The starting design was a nanobody lying across the strands and an adjoining helix of its target, a bacterial TumE family toxin-antitoxin protein.

Target sequence: MKNWARCGMLIDLIEQYSAIVQSWTVTNFDREGEDFRLKAQIIFVDGSQLRIRQMVIDGRLLKYAYQWQTQEGDLIIRWDNATHWPEVATFPHHKHVARNQDVTVMPSRGAELALVLEEIALSIKIPPDTHRDEF

Starting nanobody: QVQLQESGGGLVQAGGSLRLSCAASGSISSLFLVDWDRQAPGKQRELVATIFANGTINYADSVKGRFTISRDNAKNTVYLQMNSLKPEDTAVYYCNAFRITSSGVPSSYWGQGTQVTVSS

Predicted structure:
């Protein structure tokens, strides 16, 4: 049985990845009590973006979508739990992976932003230092 | 678990100023946001100001330009500087801390409230 208590606080998770995070913002936050809808965005040091959407009712994450896209807005990976893909082994959790102009739906380990950020961090190449002398 | 304690309320003449403090019993660096809300007699609680962990700030239209929210992580305290107070600002002011795990699990913490009374 997996340990369900692996989640840390969202803010601490973002701080853990501060080396690759250029900035982050909350673009929309609506709540009533502890029920909420969140839209947030992380901009990474390579210019790519993670768009985060969460809907939480009665302490349960009912819907989420995490969309990683290039600076130009092209999809890289989207993780979500929309119920359109019952054939995926991790249903309703799945990810859309863009490759060579095609998008493939694959199994996903669910709503864990820690796993999403780990996957992004492994893929991000740190930009070269542009402060070198003109030679 | 975070406990919140408001202070700084009181009686003030219209046009005056007060500074409210919301002191937390633990670190506020992991909080997703802190709100100041207020509730006047016979009215519903209304949001006054929000400060998010990334430093973004929102104000209700009724207080823009007069109130300033700020925080000091080293002192685990959030402030509401209230200037140019009006009788309409009379209310109990509450701070509320909201915490979210990376999986979206929320926790909410409320202070006890502090009374602000603005006399004409």
């Amino acid at each position: 049985m997996k340990n369900w208590a692996r989640c840390g606080m969202l803010i601490d998770l973002i701080e853990q990845y501060s080396a690759i995070v250029q900035s982050w913002t909350v673009t929309n936050f609506d709540r009533e009590g502890e029920d909420f809808r969140l839209k947030a965005q992380i901009i990474f040091v390579d210019g790519s973006q993670l768009r985060i959407r969460q809907m939480v009712i009665d302490g349960r994450l009912l819907k989420y979508a995490y969309q990683w896209q290039t600076q130009e807005g092209d999809l890289i990976i989207r993780w979500d739990n929309a119920t359109h893909w019952p054939e995926v082994a991790t249903f309703p959790h799945h990810k859309h992976v863009a490759r060579n102009q095609d998008v493939t739906v694959m199994p996903s380990r669910g709503a864990e932003l820690a796993l999403v950020l780990e996957e992004i961090a492994l893929s991000i190449k740190i930009p070269p230092d542009t402060h070198r002398d003109e030679f | 678990q975070v406990q919140l304690q408001e202070s700084g309320g009181g009686l003030v003449q219209a046009g005056g100023s007060l500074r409210l403090s919301c002191a937390a019993s633990g670190s506020i660096s992991s909080l997703f946001l802190v709100d100041w809300d207020r509730q006047a007699p016979g009215k519903q609680r209304e949001l006054v100001a929000t400060i998010f962990a990334n430093g973004t700030i929102n104000y209700a239209d009724s207080v823009k330009g007069r109130f300033t929210i700020s925080r000091d992580n080293a002192k685990n305290t959030v402030y509401l500087q209230m200037n140019s107070l009006k009788p309409e600002d009379t209310a109990v002011y509450y701070c509320n801390a909201f915490r979210i795990t990376s999986s979206g699990v929320p926790s909410s913490y409320w202070g006890q409230g502090t009374q602000v009374t603005v006399s004409s």

All structures and outcomes here were estimated by computation, and none was measured. Numbering is sequential along each chain and follows no antibody scheme.

The binder's Phe32, Leu33, Phe52 and Phe98 gathered around target Phe29, while its Asp35 and Asn96 held target Arg31. CDR2 rested on target Trp24, and CDR3 paired its backbone with that of target Gly8 and Leu10. Each candidate was built on the best design so far, called the parent.

The first candidate carried S102G and S108G in CDR3, where the serines had touched target Leu13 and Glu34, respectively. The pair was predicted to be severely damaging. The glycines kept the backbone hydrogen bonds, and Gly102 added one to target Leu113, but the packing disappeared. A more flexible loop may have added to the cost.

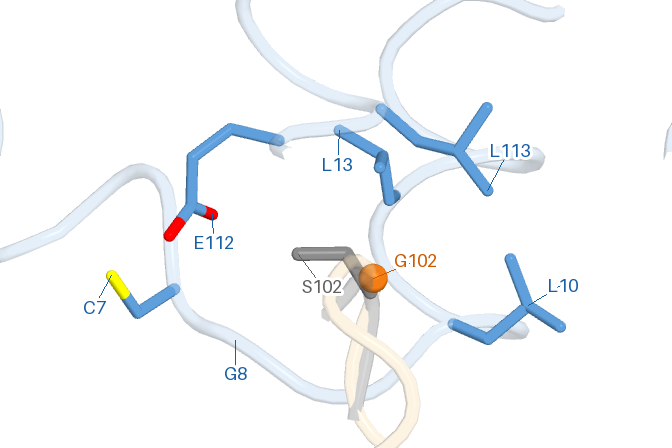
S102G near target Gly8, Leu13 and Leu113, with the old side chain in gray, the new in orange and target residues in blue. Dashes in these pictures mark polar contacts in a single prediction; the text follows the consensus of the predictions, so the two can differ.

Next, D35L and N96L replaced the salt bridge and hydrogen bond partners of target Arg31, while S108M changed a residue bonded to target Glu34. The prediction was strongly damaging, and no reliable binding position emerged. Leucines probably could not satisfy the arginine's charged tip.

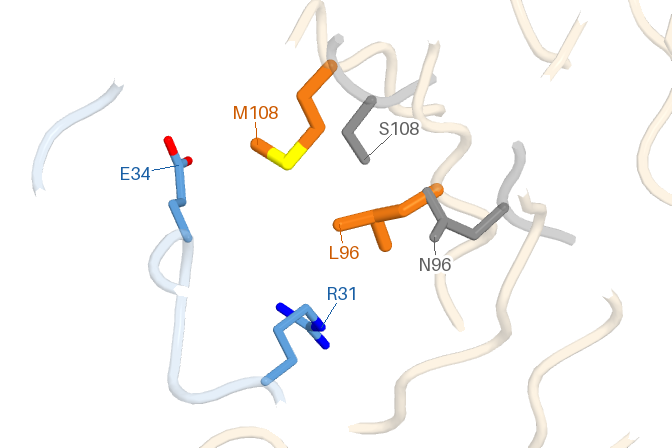
S108M and N96L with target Arg31 and Glu34.

S102Y and G104I enlarged the serine beside target Gly8 and Leu13 and a glycine that grazed target Phe36, Gln54 and Val56. These replacements were predicted to be damaging. Tyr102 hydrogen-bonded to target Gln54 but gave up the backbone bond to Gly8, and several contacts elsewhere vanished, suggesting that the added bulk disturbed the fit.

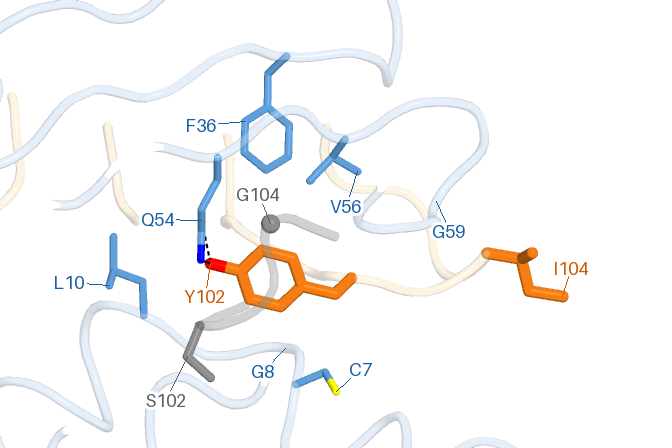
S102Y and G104I near target Gly8, Gln54 and Val56, with the old binder superimposed on the new pose.

Another candidate combined L31F, R99Q and P106G. Leu31 had brushed target Ile11, Arg99 had leaned on target Met9, and Pro106 had covered target Glu34, Phe36 and Val56. Predicted to be advantageous, this set became the parent. Phe31 and Gln99 kept the same partners and Gly106 touched less, so the contacts did not explain the gain.

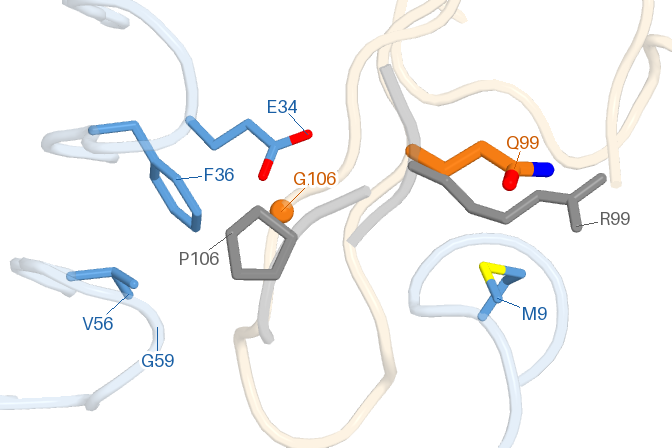
P106G and R99Q beside target Met9, Glu34 and Phe36.

T56N altered a CDR2 threonine with no stable partner, and T101S trimmed one resting on target Met9. The combination was predicted to be tolerated, with essentially no change, and the parent stayed. Asn56 skimmed target Thr25 and Val26, while Ser101 skimmed target Gly8, Met9 and Leu10. Small gains and losses may have cancelled.

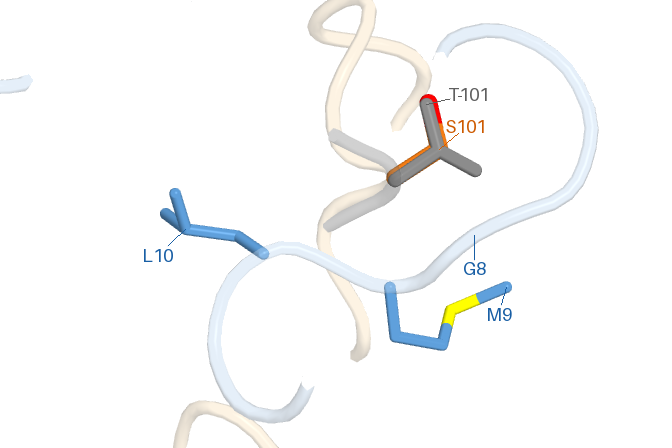
T101S alongside target Gly8, Met9 and Leu10.

F32L and N54E followed. Phe32 had nestled among target Leu10, Val26, Phe29 and Leu38, and Asn54 had bonded to the backbone of target Trp24. Together they were predicted to be highly damaging. The nanobody adopted a different pose, with Leu32 on target Trp68 and Ile77 and Glu54 salt-bridged to target Lys95 and Arg109. These contacts apparently could not replace the original anchors.

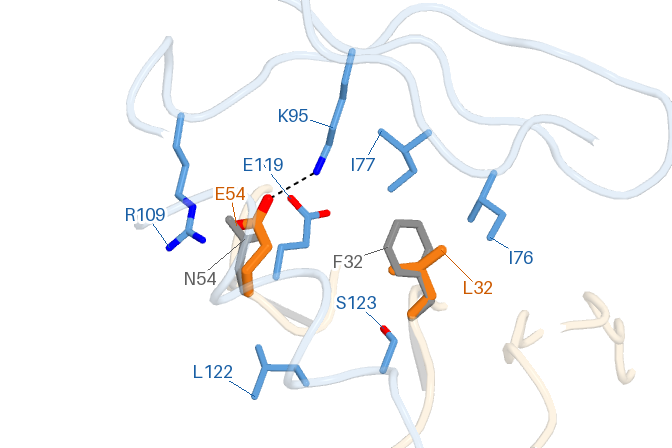
F32L and N54E near target Ile77, Lys95 and Arg109, with the old binder overlaid on the new pose.

D35N, A53P and G104A changed the aspartate paired with target Arg31, the alanine against target Ile11 and Trp24, and the glycine near target Val56. This trio was predicted to be severely damaging. Ala104 reached target Leu61, but Asn35 lost the salt bridge and Pro53 lost Trp24. The pose shifted, bringing binder Asp37 to Arg31 and pulling binder Phe32 off target Leu10 and Val26, probably a poor trade.

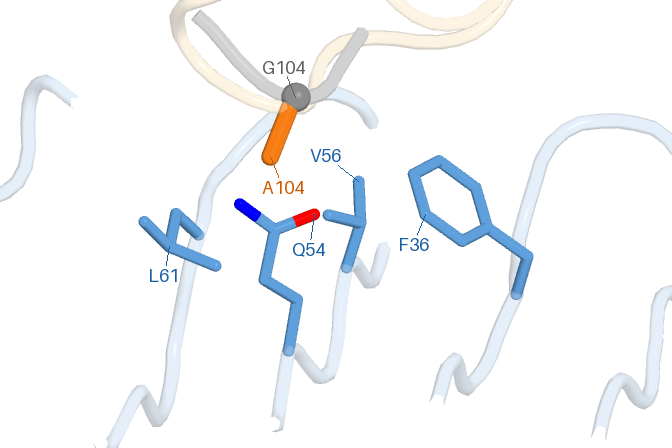
G104A among target Phe36, Gln54, Val56 and Leu61.

With L33H and N54T, the replacements fell on the leucine touching target Phe29 and the asparagine bonded to target Trp24. The predicted effect was very damaging, leaving no dependable pose. Histidine may have been too polar for the aromatic cluster, or threonine too short to reach the target backbone.

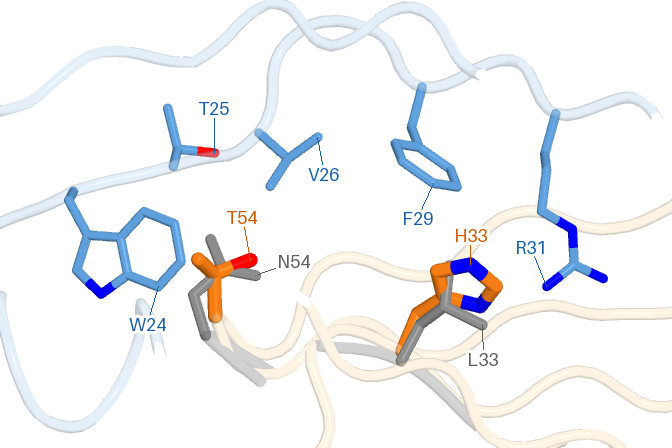
N54T and L33H with target Trp24, Val26 and Phe29.

S102V and G104A revisited the serine on target Gly8 and Leu13 and the glycine near target Val56. This pair was predicted to be advantageous and was carried forward. Val102 kept the backbone bond and Leu13 contact while also fitting against target Ala5, Gly8 and Met9, and Ala104 met target Leu61. Although binder Ile100 left target Phe29, modest growth seemed to fill space without displacing the loop. G104A was therefore unlikely to have caused the earlier damage alone.

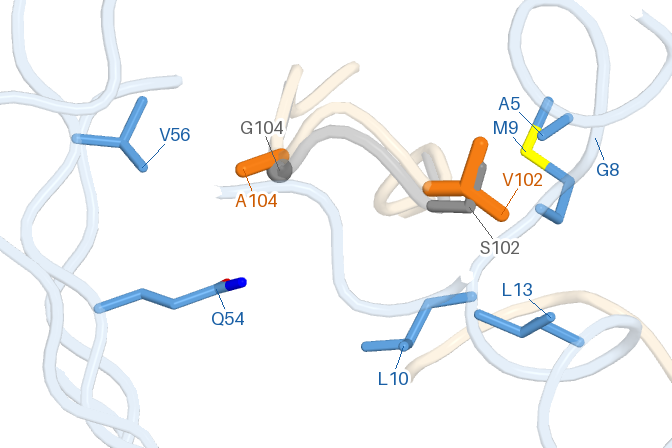
S102V and G104A near target Ala5, Gly8, Met9 and Leu13.

Then came F52Y and F98K. Both rings had touched target Phe29, with Phe52 also on target Val26 and Phe98 on target Arg31, Glu34 and Phe36. The prediction was heavily damaging, and the binder could not be placed with confidence. Lysine would lose aromatic packing and bring positive charge near Arg31, though the tyrosine's hydroxyl may also have interfered.

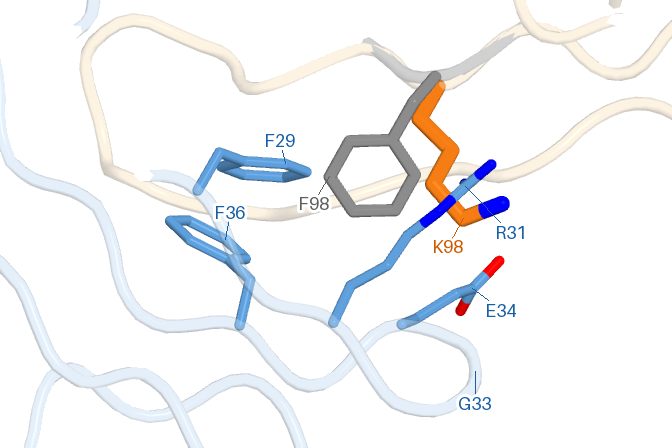
F98K by target Phe29, Arg31 and Phe36, with the variant superimposed on the earlier pose.

F31L, F52T and A53S replaced the ring grazing target Ile11, the ring on target Val26 and Phe29, and the alanine on target Ile11 and Trp24. They were predicted to be strongly damaging. Neither Leu31 nor Thr52 held a lasting contact, and Ser53 only brushed its partners, which pointed to lost hydrophobic packing.

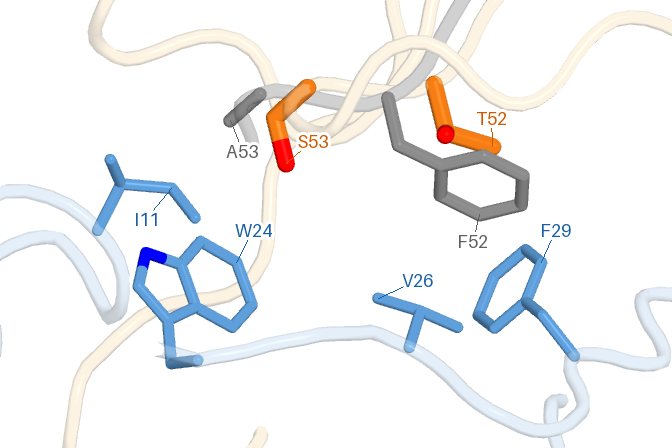
A53S and F52T facing target Ile11, Trp24, Val26 and Phe29.

T56Q lengthened the unengaged CDR2 threonine, and V102T put a hydroxyl on the residue against target Ala5, Gly8, Met9 and Leu13. The candidate was predicted to be advantageous and became the parent. Gln56 lay on target Thr25 and Val26 and bonded to the latter's backbone, plausibly thanks to its longer reach. Thr102 kept most of valine's contacts, and binder Ser103 regained a hydrogen bond to target Glu112. Either replacement could have supplied the gain.

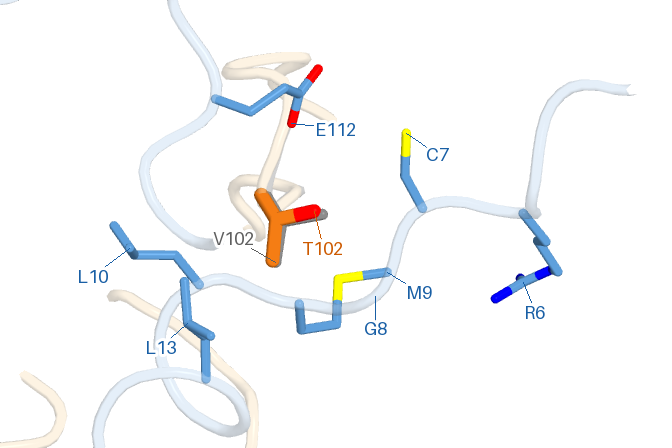
V102T beside target Gly8, Met9, Leu13 and Glu112.

F32N and N54G removed the ring among target Leu10, Val26, Phe29 and Leu38 and the side chain bonded to target Trp24. A severely damaging effect was predicted, with no convincing pose. Asparagine was probably a poor filler for that oily hollow, and glycine offered Trp24 no side chain.

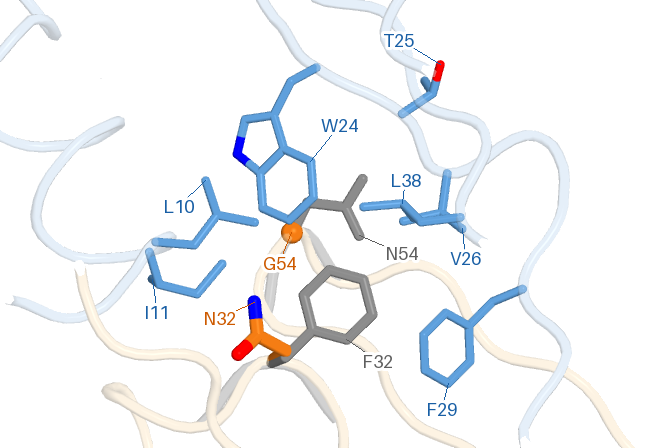
F32N and N54G near target Leu10, Trp24 and Phe29, with the variant overlaid on the earlier pose.

In CDR3, Q99F changed the residue on target Met9, and I100K the one against target Leu10, Phe29 and Phe36. These were predicted to be highly damaging. Phe99 stayed on Met9, while Lys100 kept its backbone bond to Leu10 and bonded to target Gln54, but several contacts elsewhere were lost. Placing a charge among hydrophobic residues was a likely cost.

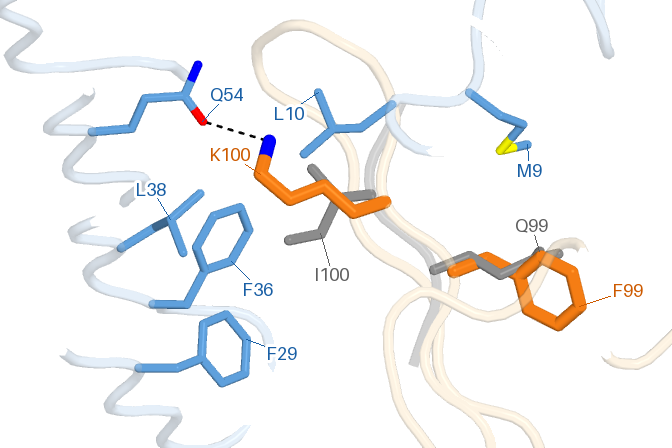
I100K and Q99F with target Met9, Leu10, Phe36 and Gln54.

Q56N, T102S and A104G shortened side chains that touched target Thr25 and Val26, target Gly8, Met9 and Leu13, and target Leu61, respectively. The trimming was predicted to be strongly damaging. Asn56 bonded to Thr25 instead of Val26, Ser102 packed against Leu13 alone, Gly104 lost Leu61, and binder Ser103 released target Glu112. Removing one carbon at each site apparently added up to a much looser fit.

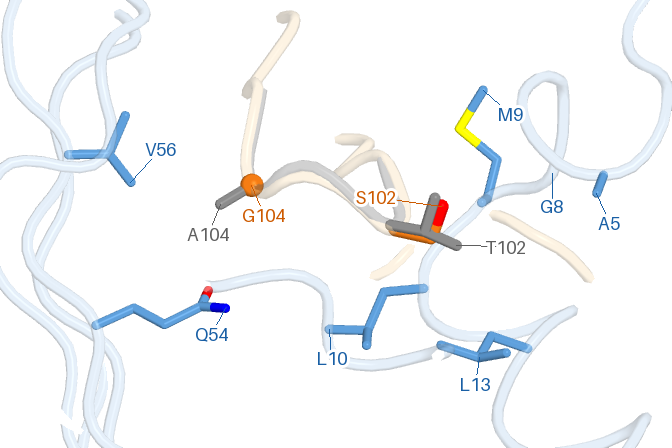
T102S and A104G near target Gly8, Met9, Leu13 and Val56.

The best design overall carried L31F, T56Q, R99Q, S102T, G104A and P106G. Together these were predicted to be highly advantageous over the start, with a confidently modelled interface.

Final nanobody: QVQLQESGGGLVQAGGSLRLSCAASGSISSFFLVDWDRQAPGKQRELVATIFANGQINYADSVKGRFTISRDNAKNTVYLQMNSLKPEDTAVYYCNAFQITTSAVGSSYWGQGTQVTVSS

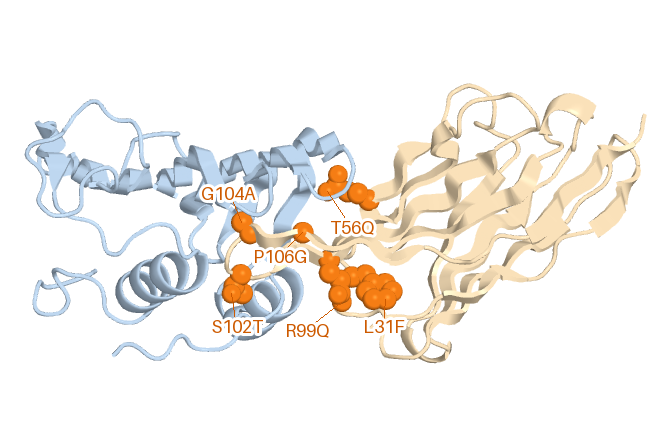
The whole final complex, with the target pale blue, the binder pale orange and side chains that differ from the start as orange spheres.

The predictions favored a hydrophobic cluster of binder Phe32, Leu33, Phe52, Phe98 and Ile100 around target Phe29, with Asp35 and Asn96 as polar partners for target Arg31. In CDR2, they favored a small Ala53 and amides at positions 54 and 56 able to reach the backbone of target Trp24 and Val26. In CDR3, they favored backbone pairing with target Gly8 and Leu10, a compact branched threonine or valine at 102, and alanine at 104. Because replacements always came in groups, these individual preferences remained inferences. The predictions argued against shrinking the cluster's rings, putting charge inside it, removing the partners of Arg31, and making binder positions 102 and 104 either bulky or bare.